Client: My target is a SpoIIAA-like protein from Hymenobacter: MSVPASILSPEPEPGYTPPPRAEHLGLLRDEHGAPLLRLLYYTAESLLYAQWFGNLTAESVVAGARAALVAQQQLQPALLLNDKSVATGDWTESMDWLEVEWLPLTLRHGLRAFAYVFAPDMLNQPSALDFAARVSRQLSIQLFYDLDTALTWLRRQA

My starting design is a 66-residue minibinder: MKKLTKKEIKAEEEFDKKLKDFFKEVFKLLSSGKASDGKYIRKLTLKSESGKIYTLTYEIEIKKKK

This is the structural model for those sequences.
């Protein structure tokens, strides 16, 4: 299943039937009213797409991750696309929470594979690598520079 | 790990409860084939343990014609 630069408008491969459109679960906004996290669900693929926006902080990452966890509890997605490609900011103070609280819960909800897409922002990439190193013994995780490569990998994990 | 006060624990529990109620309603709308055509909007205001306000909005337009 091929998805171009946007998961919402894939260009199908020849002889291929694309999955149904994403179900829009909601848009979380920060205290300034700015978009923080959009949640989309692709039912046919058991894939939760978490799209982050803005200048993230540890607190805003925890707020968004808690919203995603509640959606995961109900939907039990096997796959998670974590898209930070247009987000910025320093969320490193959330690492302990992510490792100690988020990781056991996301695994309990059935997550099998986690694709992390990050921007080519040198300041954000070390945090994503640290996160991956902390969780990789328990969660199948891989980091990517673009959405298409991440989606190709996730579909192979299904 | 950060130790949470009783007030902070209660705030986290309220935060999570509001999220659960919100998504329960969203998933009810998504799973129902019987909702009338129209635009459905749900908005939730959430308060973090630090007092910051987040809003979660669900908006869907249901059209039964192809």
């Amino acid at each position: 299943m091929s998805v171009p630069a946007s998961i919402l408008s894939p260009e199908p491969e020849p002889g291929y039937t694309p999955p149904p459109r994403a179900e829009h679960l909601g848009l979380l906004r920060d205290e300034h009213g700015a978009p923080l996290l959009r949640l989309l669900y692709y039912t046919a693929e058991s894939l939760l797409y978490a799209q982050w926006f803005g200048n993230l902080t540890a607190e805003s990452v925890v707020a968004g991750a808690r919203a995603a966890l509640v959606a995961q509890q109900q939907l039990q997605p096997a796959l998670l696309l974590n898209d930070k490609s247009v987000a910025t900011g320093d969320w490193t103070e959330s690492m302990d929470w992510l490792e100690v609280e988020w990781l056991p819960l996301t695994l309990r909800h059935g997550l099998r594979a986690f694709a992390y897409v990050f921007a080519p922002d040198m300041l954000n990439q070390p945090s994503a690598l640290d996160f991956a190193a902390r969780v990789s013994r328990q969660l199948s995780i891989q980091l990517f520079y673009d959405l298409d490569t991440a989606l190709t990998w996730l579909r192979r994990q299904a | 790990m950060k130790k949470l006060t009783k007030k902070e624990i209660k705030a986290e529990e309220e935060f999570d409860k509001k999220l659960k109620d919100f998504f329960k309603e969203v998933f009810k709308l998504l799973s129902s084939g019987k909702a009338s055509d129209g635009k459905y909007i749900r908005k939730l205001t959430l308060k973090s343990e630090s007092g910051k306000i987040y809003t979660l909005t669900y908006e869907i337009e249901i059209k039964k014609k192809k």

How does it sit on the target?

Consultant: All structures and binding effects here are computed predictions, not laboratory measurements. The binder's helix lays Phe15, Leu19, Phe23 and Phe27 along a target helix bearing Ala63, Arg66, Ala67, Val70 and Ala71, with the last two phenylalanines also reaching target Leu25. The binder's second strand pairs with the target's strand edge, through backbone hydrogen bonds from Ile53, Thr55 and Thr57 to target Glu31, Arg29 and Leu27, respectively.

Client: Take that as the parent. Its Asp16 forms a salt bridge with target Arg66, and Thr57 pairs with target Leu27. Does Asp16Gln/Thr57Asp favour binding or disfavour it?

Consultant: It strongly disfavours it, by prediction. Gln16 only grazes target Arg66 and Val70, while Asp57 keeps the backbone bond and adds a salt bridge to target Arg29. The new bridge may not repay the lost one, or aspartate may suit the strand poorly; this variant cannot separate the two.

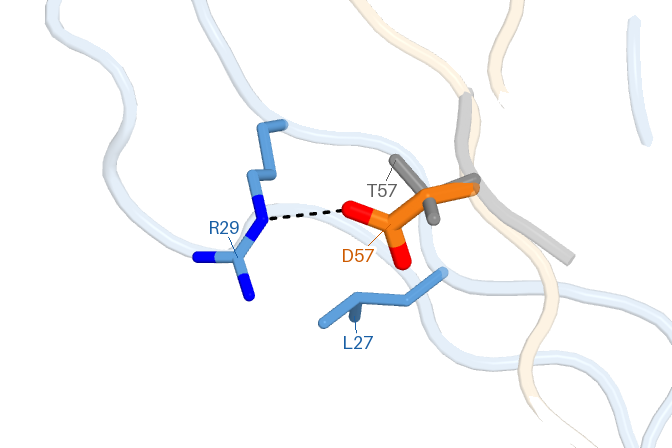
Thr57Asp beside target Leu27 and Arg29, with the old side chain gray, the new one orange and target residues blue. Here and below, any dashes link polar atoms that lie close in one sampled model; only those that persist from model to model count as bonds in the text.

Client: Does Asp16Ser alone, replacing that partner of target Arg66, sacrifice binding strength?

Consultant: Yes, a great deal of predicted strength is sacrificed. Ser16 has no lasting contact with the target. Short and neutral, serine probably cannot replace a carboxylate facing a positively charged arginine.

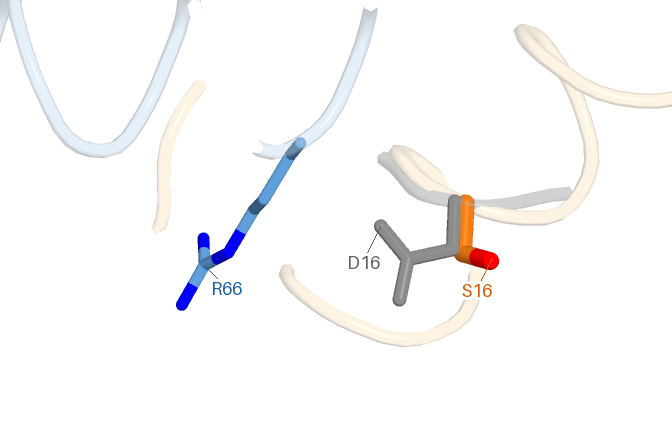
Asp16Ser with target Arg66.

Client: Binder Met1, in a loop, rests on target Val100. Should I prioritize Met1Ile when choosing which binders to make?

Consultant: No particular reason; predicted binding is about unchanged, so the parent stays. Ile1 lies against target Asp96 instead, suggesting that this chain end can settle in different places at little cost.

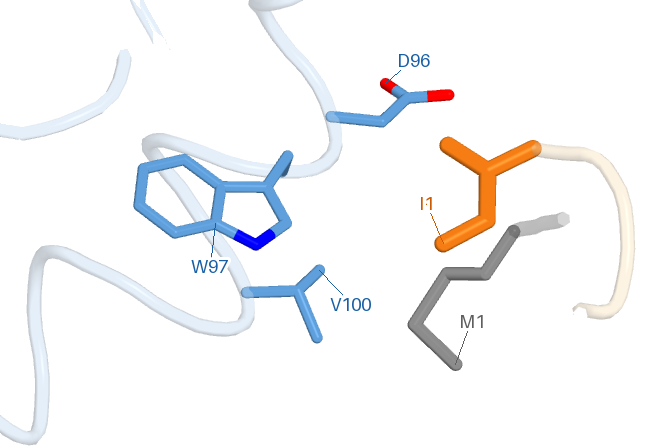
Met1Ile with target Asp96, Trp97 and Val100.

Client: Glu12 in the binder's helix leans against target Arg66. Does Glu12Tyr favour binding or disfavour it?

Consultant: Neither, the predictions suggest, and it is not kept. Tyr12 still leans on target Arg66, adding a backbone hydrogen bond with it and a hydrogen bond to target Trp97. Binder Glu49 gains a salt bridge to that arginine, while binder Tyr54 loses touch with target Ser60. Added contacts need not mean a better design.

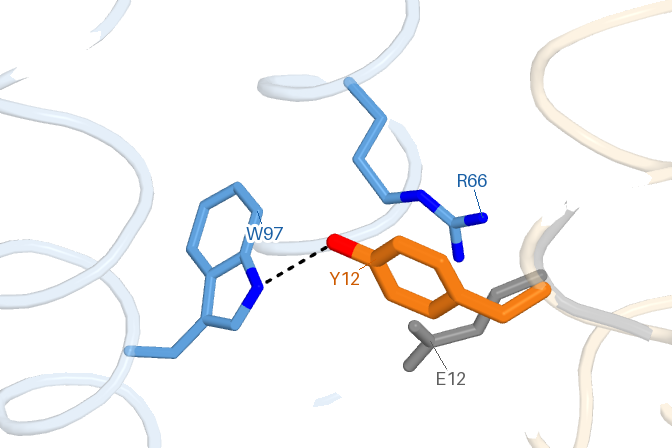
Glu12Tyr with target Arg66 and Trp97.

Client: Ser50, in the loop between the binder's strands, hydrogen-bonds to target Glu59. Does Ser50Asp sacrifice binding strength?

Consultant: Yes, modelled strength drops sharply. Asp50 still touches target Glu59, but the binder shifts, and that glutamate also loses its hydrogen bond from binder Ser48 and its salt bridge with binder Lys52. Repulsion between neighbouring carboxylates is the likely cause.

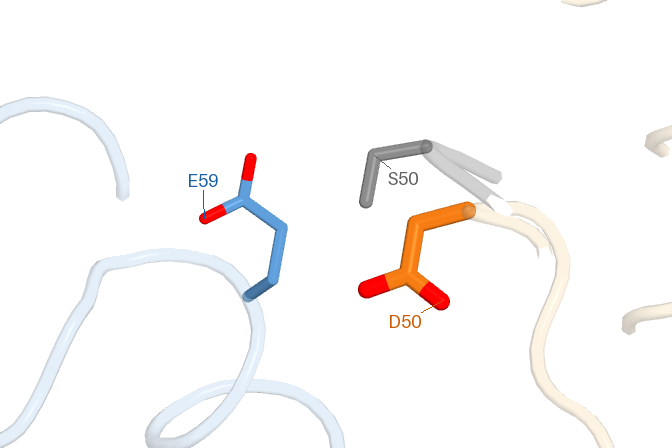
Ser50Asp with target Glu59.

Client: Binder Leu19 sits against target Arg66, Ala67 and Val70, while Lys52 touches target Glu31 and bridges to Glu59. Should I prioritize Leu19Phe/Lys52Tyr?

Consultant: No, deprioritize it; expected binding falls steeply. The variant has no reliable placement on the target, so its contacts are unknown. Phenylalanine may crowd the two helices, and tyrosine removes a positive charge from an acidic patch, but neither is isolated here.

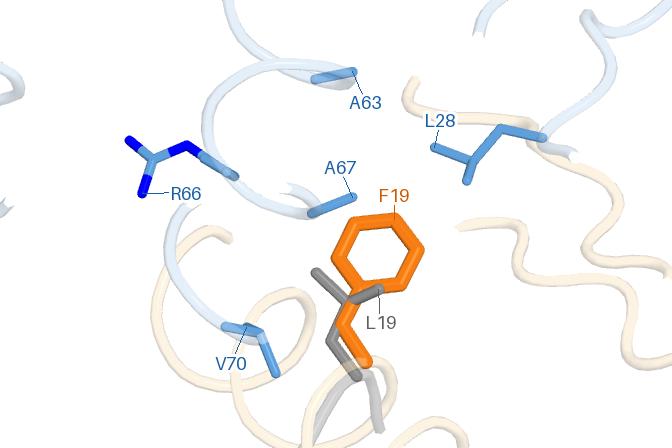
Leu19Phe with target Leu28, Ala63, Arg66, Ala67 and Val70.

Client: Binder Phe15 covers target Ala63 and Arg66, next to Leu19's patch on the same target helix. Does Phe15Glu/Leu19Met favour binding or disfavour it?

Consultant: It heavily disfavours predicted binding, and no trustworthy arrangement of the complex emerges. Putting a charge where a ring covered nonpolar surface is plausibly costly, even near an arginine, though the more flexible methionine could contribute.

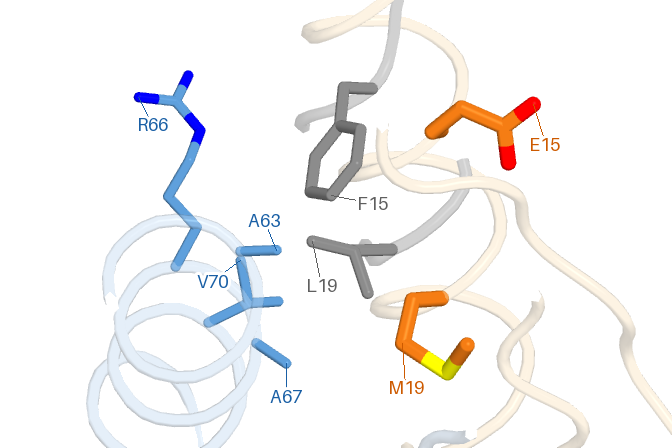
Phe15Glu/Leu19Met laid onto the parent's pose, with target Ala63, Arg66, Ala67 and Val70.

Client: Binder Phe23 nestles among target Leu25, Ala67, Val70 and Ala71, and Lys52 lies by target Glu31 and Glu59. Does Phe23Arg/Lys52Glu sacrifice binding strength?

Consultant: Yes, the computed loss is large, and the binder's position becomes uncertain. Arginine would bring charge into a hydrophobic patch, and glutamate would face other acids. Either could be responsible.

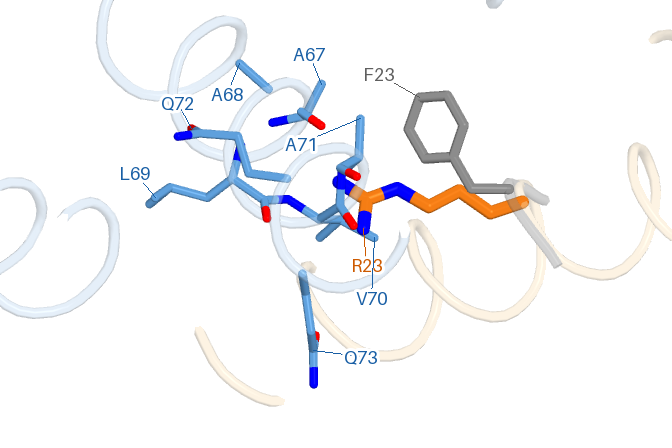
Phe23Arg laid onto the parent's pose, with target residues including Ala67, Val70 and Ala71.

Client: Binder Leu30, in the helix, touches target Glu23, and Tyr58, in the second strand, touches target Leu25. Should I prioritize Leu30Lys/Tyr58Phe?

Consultant: No, deprioritize it; predicted binding falls a long way. Lys30 only brushes target Glu23 and His24, Phe58 rests on target His24 and Leu25, and binder Phe23 loses contact with target Ala67. Lysine forms no salt bridge despite the nearby acid, but these modest changes do not readily explain so large a drop.

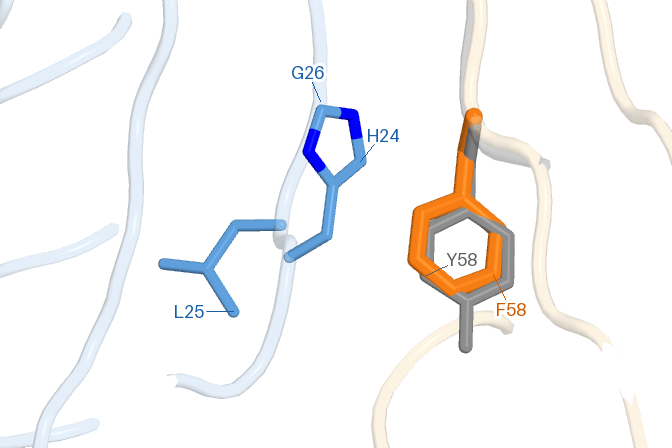
Tyr58Phe with target His24, Leu25 and Gly26.

Client: Phe22 in the binder's helix hardly reaches target Leu25. Does Phe22Tyr favour binding or disfavour it?

Consultant: It favours it in the predictions, and this variant becomes the parent. Tyr22 hydrogen-bonds to the backbone of target Leu25. Binder Phe23 gains contact with target Leu39, and binder Val26 with Leu25, which binder Tyr58 no longer touches. The added hydroxyl probably helps tie the helix to the target's strand.

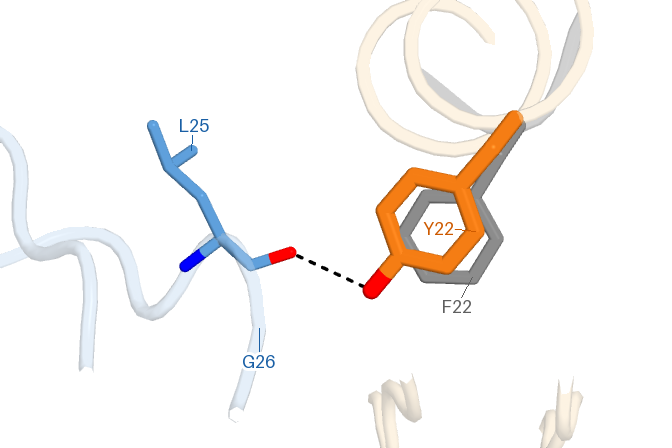
Phe22Tyr with target Leu25 and Gly26.

Client: In this parent, Lys52 touches target Glu59 and bridges to Glu31, while Tyr54 lies against target Asp30, Leu36, Ser60 and Ala63. Does Lys52Tyr/Tyr54Asn sacrifice binding strength?

Consultant: Yes, much of the expected strength goes, with no dependable binding position. Asparagine is probably too small and polar to replace a ring spanning the target's strand and helix, and the lysine's charge disappears at the same time.

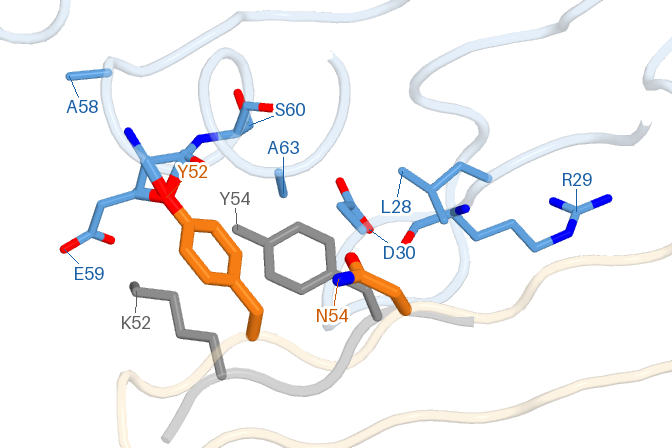
Lys52Tyr/Tyr54Asn with target residues including Asp30, Glu59, Ser60 and Ala63.

Client: Binder Leu30 still touches target Glu23, and Leu56 lies over target Gly26, Leu27 and Leu28. Should I prioritize Leu30Asn/Leu56Ile?

Consultant: Yes, prioritize it; predicted binding rises, and both mutations join Tyr22 in the parent. Asn30 keeps the Glu23 contact and hydrogen-bonds to the backbone of target His24, while Ile56 covers target Gly26 and Leu28. Binder Asp16 and Tyr58 gain contacts with target Val70 and His24, respectively; binder Leu19 and Phe23 lose those with target Arg66 and Leu39. The new hydrogen bond may help, as may isoleucine's preference for strands, but the credit belongs to the pair.

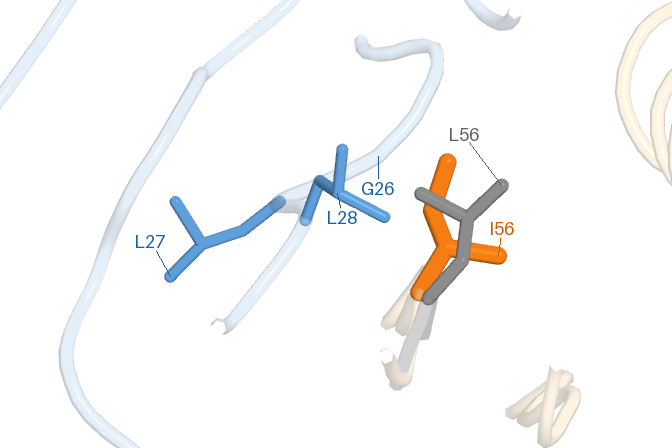
Leu56Ile with target Gly26, Leu27 and Leu28.

Client: Binder Asp16 now touches target Val70 as well as bridging to Arg66. Does Asp16Gly favour binding or disfavour it?

Consultant: It disfavours it, as modelled. Gly16 loses the bridge and scarcely meets target Val70. Glycine can loosen a helix, but every variant replacing this aspartate has lost ground, which points to the salt bridge as the common factor.

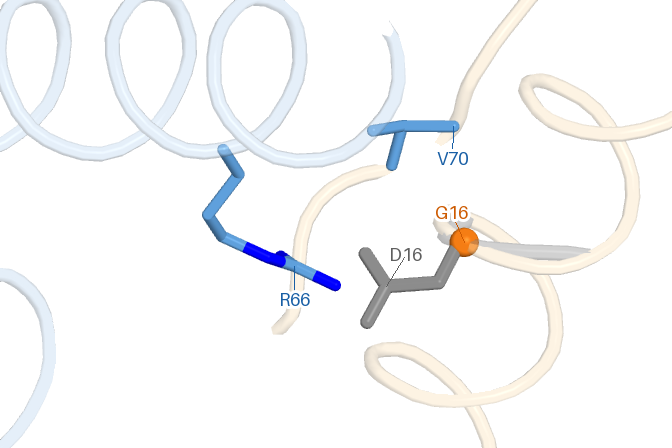
Asp16Gly with target Arg66 and Val70.

Client: Binder Tyr22 hydrogen-bonds to the backbone of target Leu25. Does reverting it with Tyr22Phe sacrifice binding strength?

Consultant: No, predicted strength is roughly preserved, although the parent keeps Tyr22. Phe22 loses the bond and only skims target Leu25, so the hydroxyl that helped earlier seems dispensable here. Perhaps binder Asn30 now secures the same stretch of target backbone.

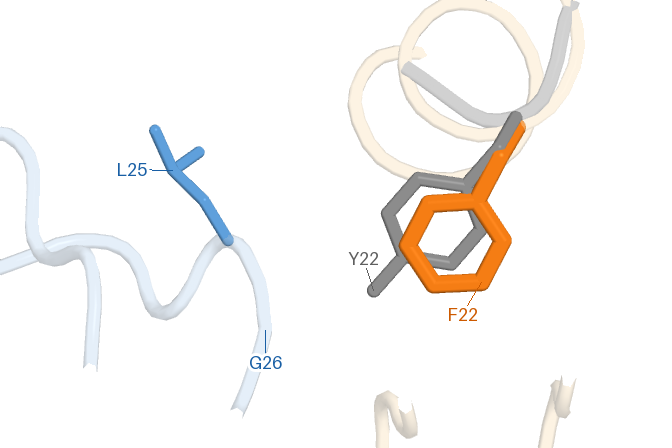
Tyr22Phe with target Leu25 and Gly26.

Client: Binder Ile56 covers target Gly26 and Leu28. Should I prioritize Ile56Val?

Consultant: No, deprioritize it; computed binding falls. Val56 touches the same residues with one carbon fewer. Valine also suits strands, so the likelier problem is that it fills this space less completely than isoleucine.

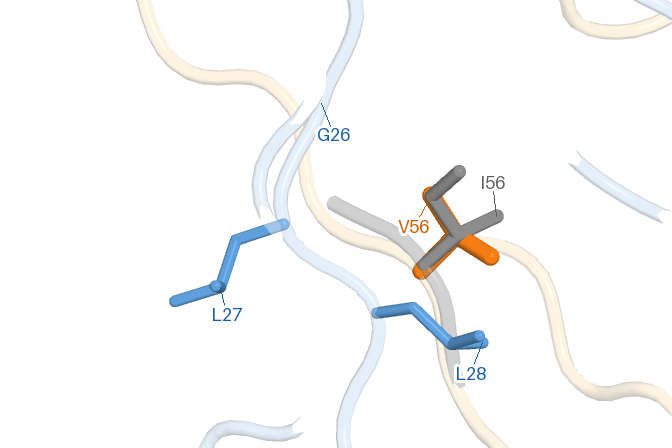
Ile56Val with target Gly26, Leu27 and Leu28.

Client: Binder Thr55 pairs backbone to backbone with target Arg29, and Tyr58 rests on target His24. Does Thr55Trp/Tyr58Leu favour binding or disfavour it?

Consultant: It is predicted to disfavour it greatly, leaving no credible pose to inspect. Trading a strand-friendly threonine for bulky tryptophan might disturb the pairing, and leucine might cover the histidine less well than a ring does. Their separate effects are unknown.

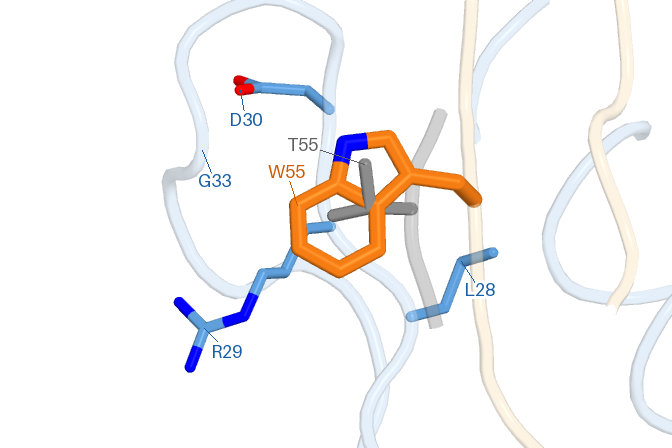
Thr55Trp with target Leu28, Arg29, Asp30 and Gly33.

Client: Binder Tyr54 currently contacts target Asp30, Leu36 and Ala63. Does Tyr54Asp alone sacrifice binding strength?

Consultant: Yes, the predicted sacrifice is severe, and the binder cannot be placed with confidence. Aspartate would leave nonpolar surface uncovered and set a negative charge near target Asp30. Together with the variant containing Tyr54Asn, this suggests that the site needs a large ring.

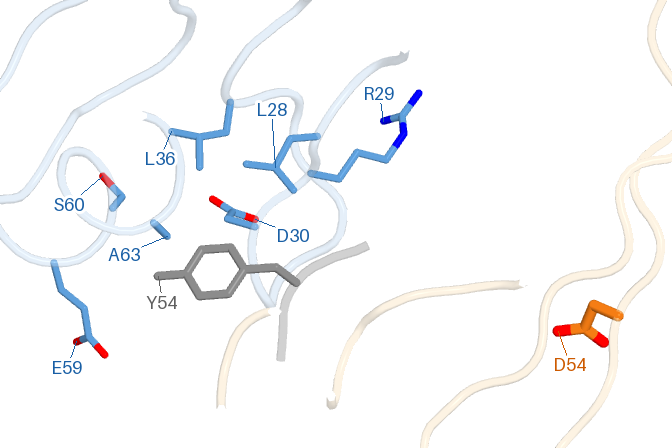
Tyr54Asp laid onto the parent's pose, with target residues including Asp30, Leu36 and Ala63.

Client: Binder Tyr22 bonds to the backbone of target Leu25, and binder Val26 sits against that same leucine. Should I prioritize Tyr22Leu/Val26Tyr?

Consultant: No, deprioritize it; expected binding falls sharply, and how the chains meet is unresolved. Since losing the hydroxyl at binder position 22 was tolerated, losing the ring there or crowding position 26 is a more likely cause.

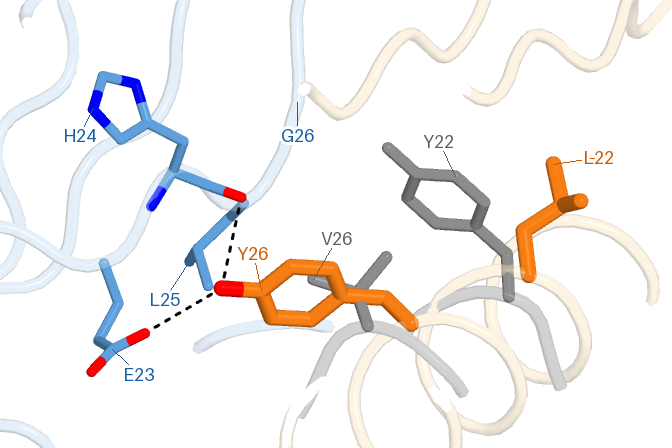
Tyr22Leu/Val26Tyr with target Glu23, His24, Leu25 and Gly26.

Client: Which design comes out best overall?

Consultant: The parent carrying Phe22Tyr/Leu30Asn/Leu56Ile, which has a confidently modelled interface and is predicted to bind better than the start: MKKLTKKEIKAEEEFDKKLKDYFKEVFKLNSSGKASDGKYIRKLTLKSESGKIYTITYEIEIKKKK

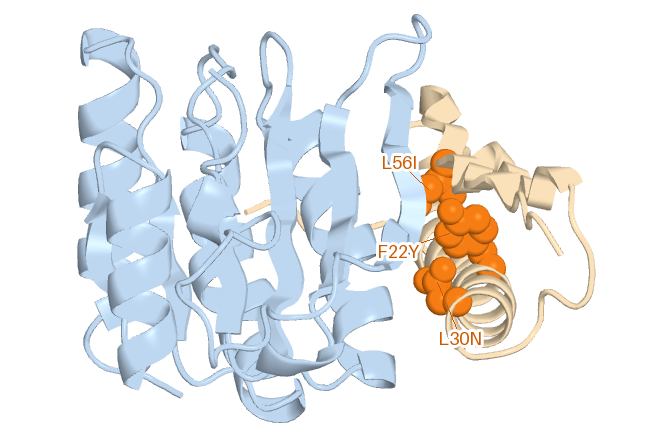
The final complex, with the target pale blue, the binder pale orange and side chains that differ from the start as orange spheres.

Client: What does this target want from a binder?

Consultant: The predictions favour a hydrophobic helix face beside a paired strand. Binder Phe15, Leu19, Phe23 and Phe27 cover the target's helix, although the first three were changed only in double mutations and Phe27 never was. Binder residues 53, 55 and 57 supply the backbone pairing. Between them, position 54 does best with its tyrosine ring, and position 56 with isoleucine rather than the smaller valine.

Around that core, they favour matched polar groups: binder Asp16 against target Arg66, the hydroxyls of binder Ser48 and Ser50 at target Glu59, and binder Lys52 near target Glu31 and Glu59. Hydrogen bonds from binder Tyr22 and Asn30 to the target backbone at Leu25 and His24 accompany the gains, though both may not be needed. Binder positions 1 and 12 each tolerate the substitution tried.

They argue against removing the binder's Asp16, putting acids at its positions 50 or 54, or shrinking position 56. Less certainly, because the evidence comes from paired mutations, they discourage charges on the hydrophobic face, extra bulk at binder positions 19, 26 and 55, and replacing its Lys52 or Tyr58.